# Nanobody variants against ribosomal protein bS6

The target is bS6 from Synechocystis, a protein of the small ribosomal subunit. The binding site lies mainly on its β-strands, where hydrophobic side chains sit among charged ones, and extends into neighboring loops.

Target sequence: MLVNSYELMVILRPDLNEERVSQEVTKYQEFLTNNAAEEVSVKVWGKRRLAYQIRRFNDGIYVLFNFNGEGQQIALIERDMRLNDNVMRFLSIKLTPEKPEKEKKAKAVAVEA

Starting nanobody (VHH) sequence: DVQLVESGGGLVQPGGSLRLSCAASGRTSSDYSYGWFRQAPGKEREFVVAITPKGTVFDAVSLEGRFTISRDNAKNTVYLQINSLRPEDTAVYYCASVETNDDFLLWHEEGYQYWGQGTLVTVSS

In silico complex, binder last:
Amino acid sequence: MLVNSYELMVILRPDLNEERVSQEVTKYQEFLTNNAAEEVSVKVWGKRRLAYQIRRFNDGIYVLFNFNGEGQQIALIERDMRLNDNVMRFLSIKLTPEKPEKEKKAKAVAVEA
Amino acid sequence: DVQLVESGGGLVQPGGSLRLSCAASGRTSSDYSYGWFRQAPGKEREFVVAITPKGTVFDAVSLEGRFTISRDNAKNTVYLQINSLRPEDTAVYYCASVETNDDFLLWHEEGYQYWGQGTLVTVSS
Repeated sequence: MLVNSYELMVILRPDLNEERVSQEVTKYQEFLTNNAAEEVSVKVWGKRRLAYQIRRFNDGIYVLFNFNGEGQQIALIERDMRLNDNVMRFLSIKLTPEKPEKEKKAKAVAVEA
Repeated sequence: DVQLVESGGGLVQPGGSLRLSCAASGRTSSDYSYGWFRQAPGKEREFVVAITPKGTVFDAVSLEGRFTISRDNAKNTVYLQINSLRPEDTAVYYCASVETNDDFLLWHEEGYQYWGQGTLVTVSS
């Protein structure tokens, strides 16, 4: 299997305070790391209006995880999120560069950091 | 102002393929990101795929790689190649665009400034 780049969008209940949001973020960062994901990073986008109401909420707290992996992490984390009452929605995205990263790096200057 | 016009929709059989086009006009440049969304009858509009100015592609994992986006900057046109069509792919397909922004959510409707009127794809047996 090839190592791919993923972005996982998670929408949390809007009534969570910062501490509880941080707990959920840490939980899923550790979940990804414990399931062989590499280069895990997170960005909390904050509270945003939902396109469609979820559980009668009009807003949600958006959290984005980025990681590298073979993809089996996706099914595992989504299963956990389905059982988590604080997670209202999630979406998994695969990111693919225009050209293979190896070929692009070989053509570009090697020190581009 | 940017105008987007989708084309290429129609009736296709399951297992077939179809290529949608999105012609952009007005204030366009190679610095725009483009996305494809779809809305099946009675359902929410959902993200399909997007492409950045650098050519990075964002694919919804649930669609299993059957949707391929590409762009032709010389023609200001974006394409969506749909392979292995299934009845569940029946929907109105929308093209959307946004001027490049590192903080934009390309998989979310809110991340886009301009939208086309849509083109209908019907998959029937």

Residues are numbered sequentially along each chain, not by an antibody scheme. All structures and binding effects here are computed, not measured.

Initially, the binder's CDR2 pairs its backbone with target K94 and T96, and framework V61 does so with target S92. CDR3 reaches target E7, M9, W45, Y62, L64 and I93, while framework E44 forms a salt bridge with target R89. Each variant replaces binder residues in the template, the best design so far, and is compared with it.

## 1. F58Y

The replacement F58Y in CDR2 is predicted to improve binding. Both rings rest against target I93 and L95, so tyrosine preserves the hydrophobic contact. Its hydroxyl finds no evident partner, and the contacts do not explain the gain. This variant becomes the template.

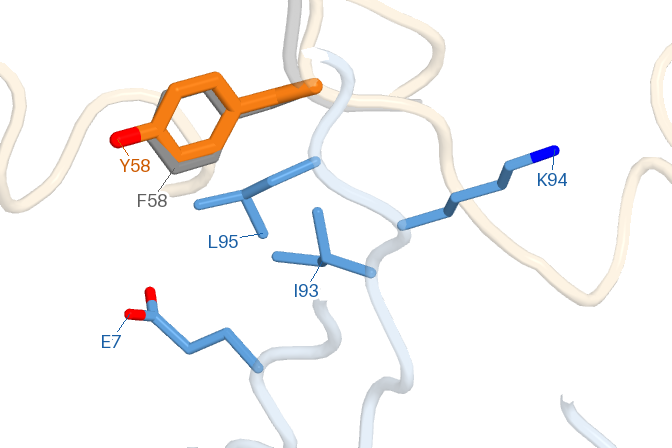
F58Y near target I93, K94 and L95, with the old side chain in gray, the new one in orange and target residues in blue. These views use one predicted model apiece and draw its polar contacts as dashes; a bond that most other predictions lack is treated as absent in the text.

## 2. I51D, D59L and W107M

With I51D and D59L in CDR2 and W107M in CDR3, predicted affinity falls sharply. No reliable complex emerges, so the new contacts are unknown.

In the template, binder I51 makes no consistent target contact, D59 pairs its backbone with target K94, and W107 covers target L64, L91 and I93. Aspartate at the usually buried position 51 could destabilize the nanobody, and methionine gives up a broad ring, but the effects cannot be separated. The template is retained.

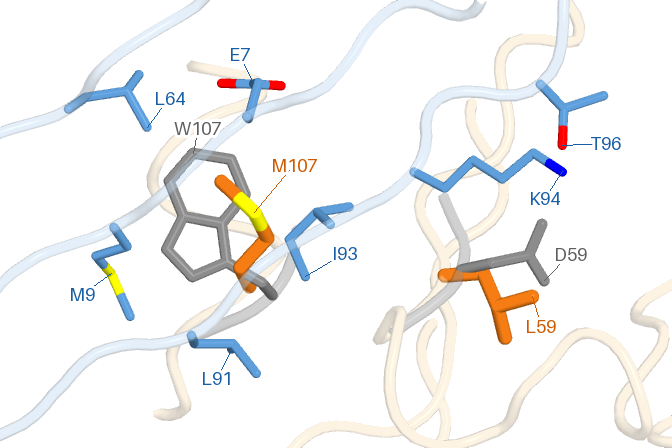
W107M and D59L, shown with target M9, L64, L91, I93 and K94.

## 3. V57W and H108W

The combination of V57W in CDR2 and H108W in CDR3 is disfavored by the calculation. Binder W57 keeps the backbone hydrogen bond to target T96 and adds side-chain contact there. Position 108 moves from target Y62 to R48, and binder E110 meets target A51, while the salt bridge between binder E44 and target R89 disappears. The bulky rings may shift the binder at that bridge's expense. Neither is carried forward.

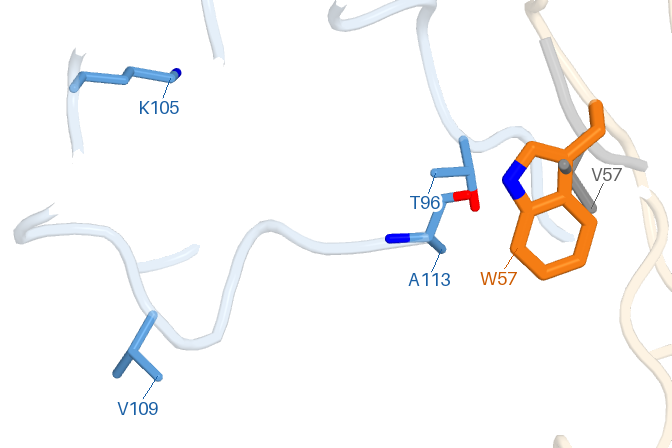
V57W beside target T96, with target K105, V109 and A113 also drawn.

## 4. F104I and W107Y

Together, F104I and W107Y in CDR3 are predicted to boost binding. Binder Y107 retains tryptophan's contacts with target L91 and I93, leaves L64, and lies against M9 and E7, hydrogen bonding to the latter. Binder I104 loses phenylalanine's contact with target W45, and binder F47 loses its contact with target L91.

The smaller ring at 107 may suit this hydrophobic patch with its acidic rim, although neither replacement is tested alone. Both enter the template.

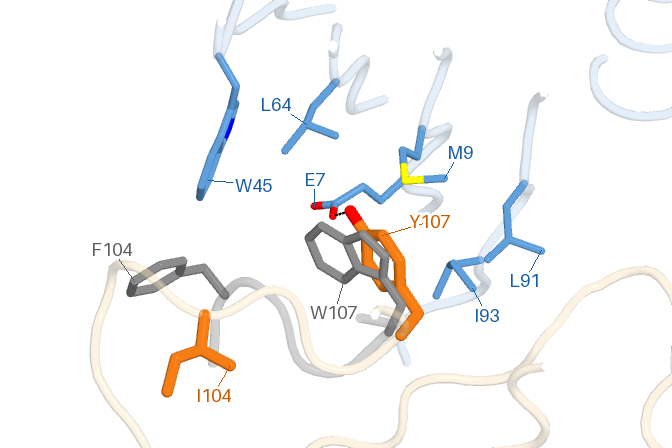
W107Y and F104I, shown with target E7, M9, W45, L91 and I93.

## 5. E109Q

E109Q in CDR3 leaves predicted affinity about the same. Glutamine, like glutamate, lies against target Y52 and hydrogen bonds to it, suggesting that this contact needs no charge. The template keeps E109.

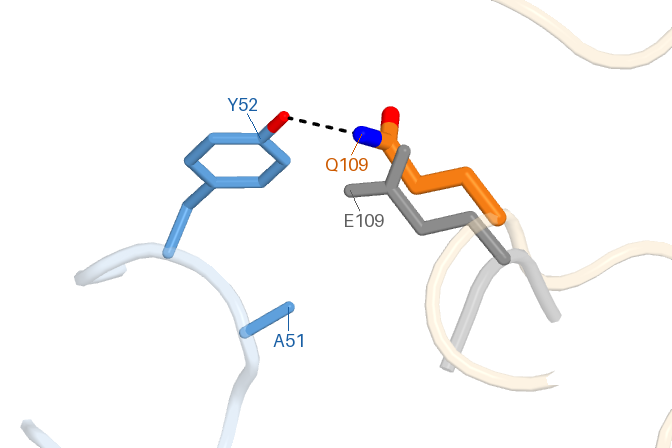
E109Q beside target A51 and Y52.

## 6. V57P

V57P in CDR2 is predicted to impair binding severely. Proline still touches target T96, but the backbone hydrogen bond to it is lost. A new hydrogen bond from binder H108 to target Y62 does not compensate. Proline lacks an amide hydrogen and restricts the backbone, which probably disrupts pairing with the target strand. V57 stays.

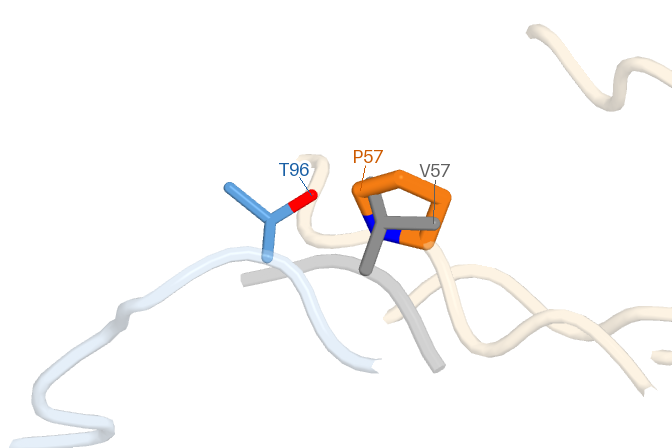
V57P next to target T96.

## 7. D59L, H108L and E110D

Predicted affinity rises with D59L in CDR2 plus H108L and E110D in CDR3. Binder L59 preserves the backbone bond to target K94. Binder L108 exchanges histidine's marginal contact with target Y62 for a hydrophobic one with M9, while the shorter D110 withdraws from target A51. Elsewhere, binder E64 forms a salt bridge with target K94, and binder L105 reaches target L64.

Better nonpolar coverage and the new ion pair could each contribute, but no single replacement can be credited. The result does suggest that D59L alone did not cause the large loss in variant 2. All three are carried forward.

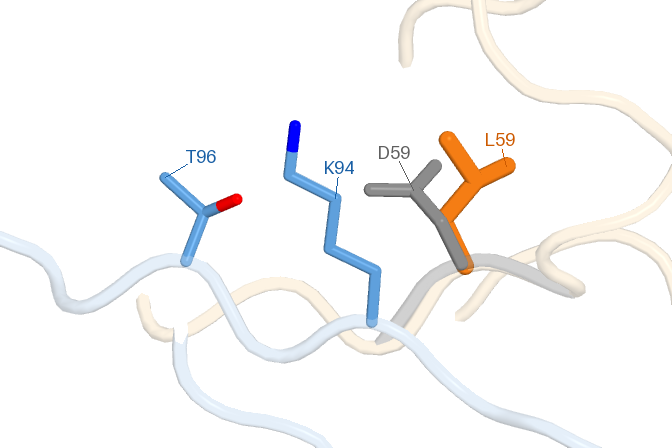
D59L alongside target K94 and T96.

## 8. E99G

The calculation is essentially indifferent to E99G in CDR3. Neither residue makes a lasting target contact, so removing the side chain appears to cost the interface little. The template is unchanged.

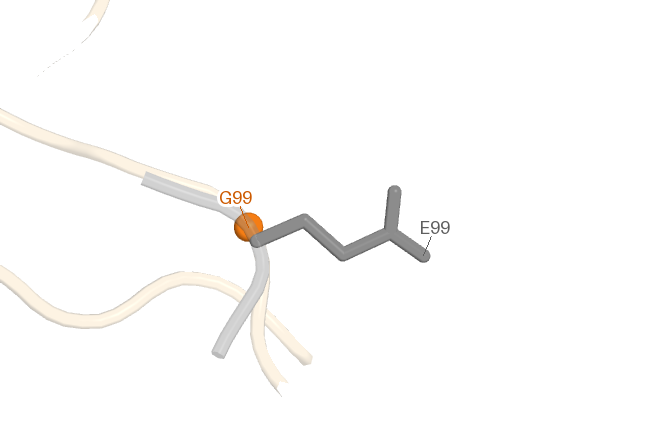
E99G, with no target residue near enough to be drawn.

## 9. D103M

D103M in CDR3 is expected neither to help nor to hurt. Methionine could in principle lie against the ring of target W45, but like aspartate it only grazes it. D103 is retained.

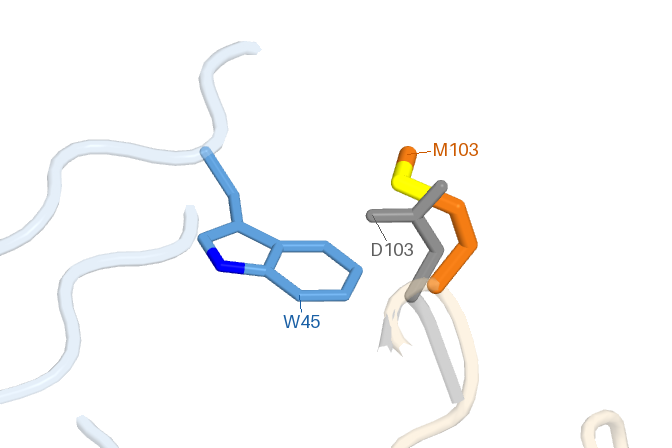
D103M near target W45.

## 10. I104K and L106P

Predicted binding changes little with I104K and L106P in CDR3. Neither original residue engages the target consistently. Afterward, binder K104 just brushes target W45 and P106 remains clear, which may explain why a charge and a proline are tolerated here. Neither is adopted.

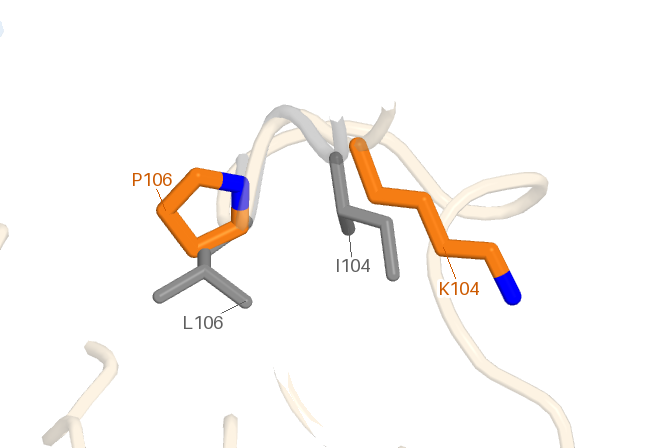
I104K and L106P, with the old binder superimposed on the new pose and no target residue close enough to show.

## 11. D103I

With D103I in CDR3, predicted affinity holds roughly steady. The branched side chain stays at the fringe of target W45, as aspartate does, so added hydrophobicity again seems to bring nothing. The template stands.

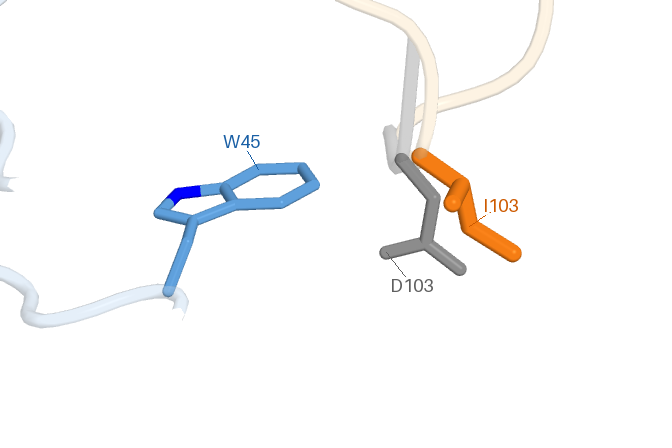
D103I near target W45.

## 12. V57D, Y58F and L59P

The CDR2 replacements V57D, Y58F and L59P are predicted to diminish binding greatly. The complex cannot be modelled with confidence.

In the template, this segment bonds through its backbone to target T96 and K94 and sets Y58 against target I93 and L95. Proline at 59 plausibly breaks the strand pairing, as inferred at 57, although D57 may contribute and Y58F reverses an earlier gain. All three are discarded.

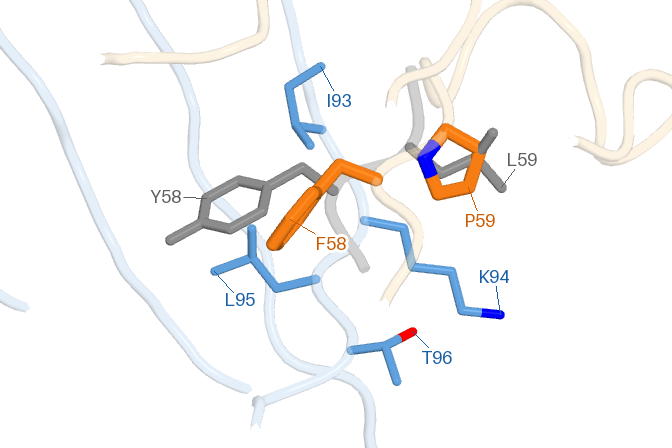
Y58F and L59P along target I93, K94, L95 and T96.

## 13. V57I and D103T

V57I in CDR2 with D103T in CDR3 has little predicted effect. Isoleucine, β-branched like valine and suited to strands, maintains the backbone bond to target T96. Binder T103 remains peripheral, skimming target W45 and now R48. The template is kept.

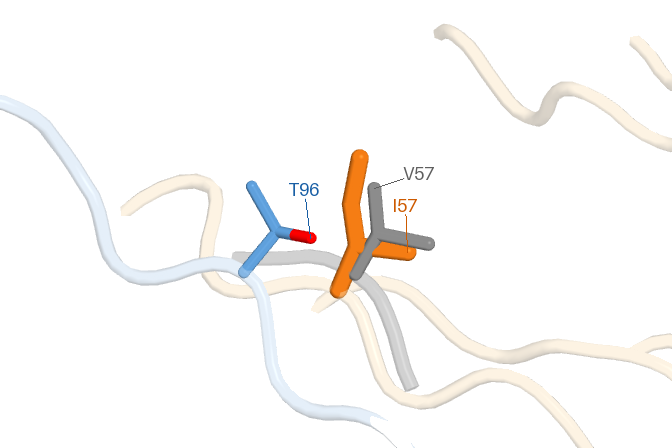
V57I next to target T96.

## 14. Y58L, D103E and Y107F

Combining Y58L in CDR2 with D103E and Y107F in CDR3 leaves predicted binding about level. Binder L58 still covers target I93 and L95, and E103 stays marginal at target W45. Binder F107 loses the hydrogen bond to target E7 but keeps tyrosine's other contacts and adds target L64.

Binder F47 regains target L91 and binder D110 forms a salt bridge with target R48, while binder L108 leaves target M9. These shifts may cancel, and the hydroxyl at 107 appears dispensable in this combination. The template does not change.

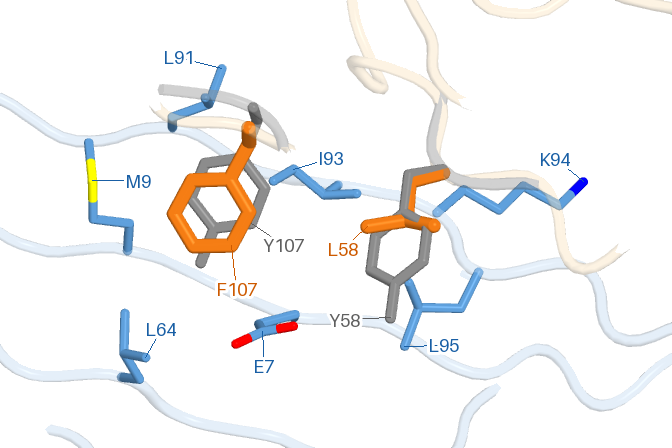
Y107F and Y58L, shown with target E7, M9, L64, L91, I93 and L95.

## 15. Y58T and L59V

Y58T and L59V in CDR2 are expected to hurt binding. Binder T58 still meets target I93 and L95, and V59 keeps the backbone bond to target K94, so the contacts offer no clear cause. Small, polar threonine may cover that hydrophobic pair less well than tyrosine, phenylalanine or leucine, though valine's role is unresolved. Neither is kept.

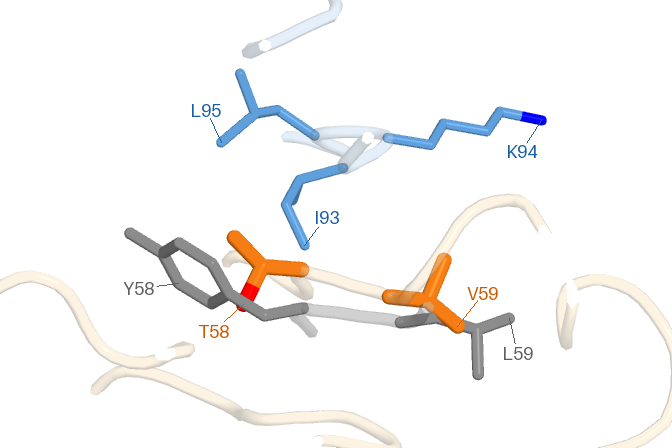
Y58T and L59V against target I93, K94 and L95.

## 16. G55N

G55N in CDR2 is neither favored nor disfavored by the calculation. Glycine lies at the edge of target T96, P97 and E98, and asparagine makes only glancing contact with T96 and E98, apparently adding no useful interaction. G55 remains.

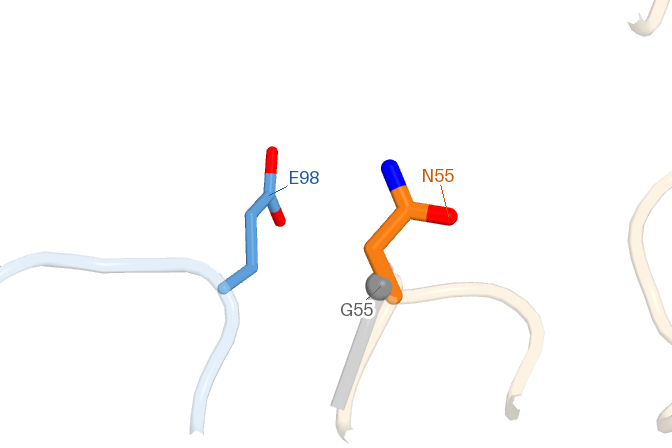
G55N near target E98.

## The resulting design and the target's preferences

The best design is variant 7, carrying F58Y, D59L, F104I, W107Y, H108L and E110D. Its predicted binding is far better than that of the starting nanobody, and its interface is modelled with confidence.

Final sequence: DVQLVESGGGLVQPGGSLRLSCAASGRTSSDYSYGWFRQAPGKEREFVVAITPKGTVYLAVSLEGRFTISRDNAKNTVYLQINSLRPEDTAVYYCASVETNDDILLYLEDGYQYWGQGTLVTVSS

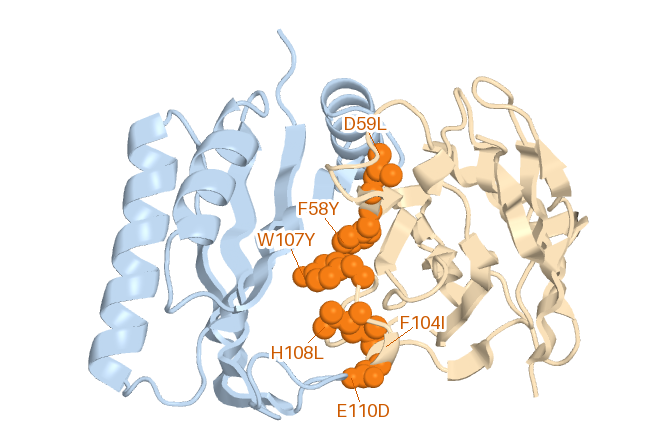
The whole final complex, with the target pale blue, the binder pale orange and side chains that differ from the start as orange spheres.

The predictions favor a binder that pairs with the target strand from S92 to T96 through the backbones of binder positions 57, 59 and 61. Valine or isoleucine suits 57, and leucine is accommodated at 59. Position 58 appears to need a sizeable hydrophobic side chain over target I93 and L95, with tyrosine preferred to phenylalanine.

In CDR3, the favored arrangement places tyrosine, or possibly phenylalanine, at 107 over target M9, L91 and I93. Binder L105 covers target W45 and L64, and binder L108 meets target M9. Framework F47 and V61 add hydrophobic contact at target I93, while binder E44 and E64 supply acidic partners for target R89 and K94.

The tested replacements at binder positions 55, 99, 103, 106 and 109 make little predicted difference. The calculations argue most clearly against proline in the paired CDR2 strand. With less certainty, since these changes come in combinations, they also discourage threonine at 58, tryptophans at 57 and 108, aspartate at 51 or 57, and loss of the aromatic ring at 107.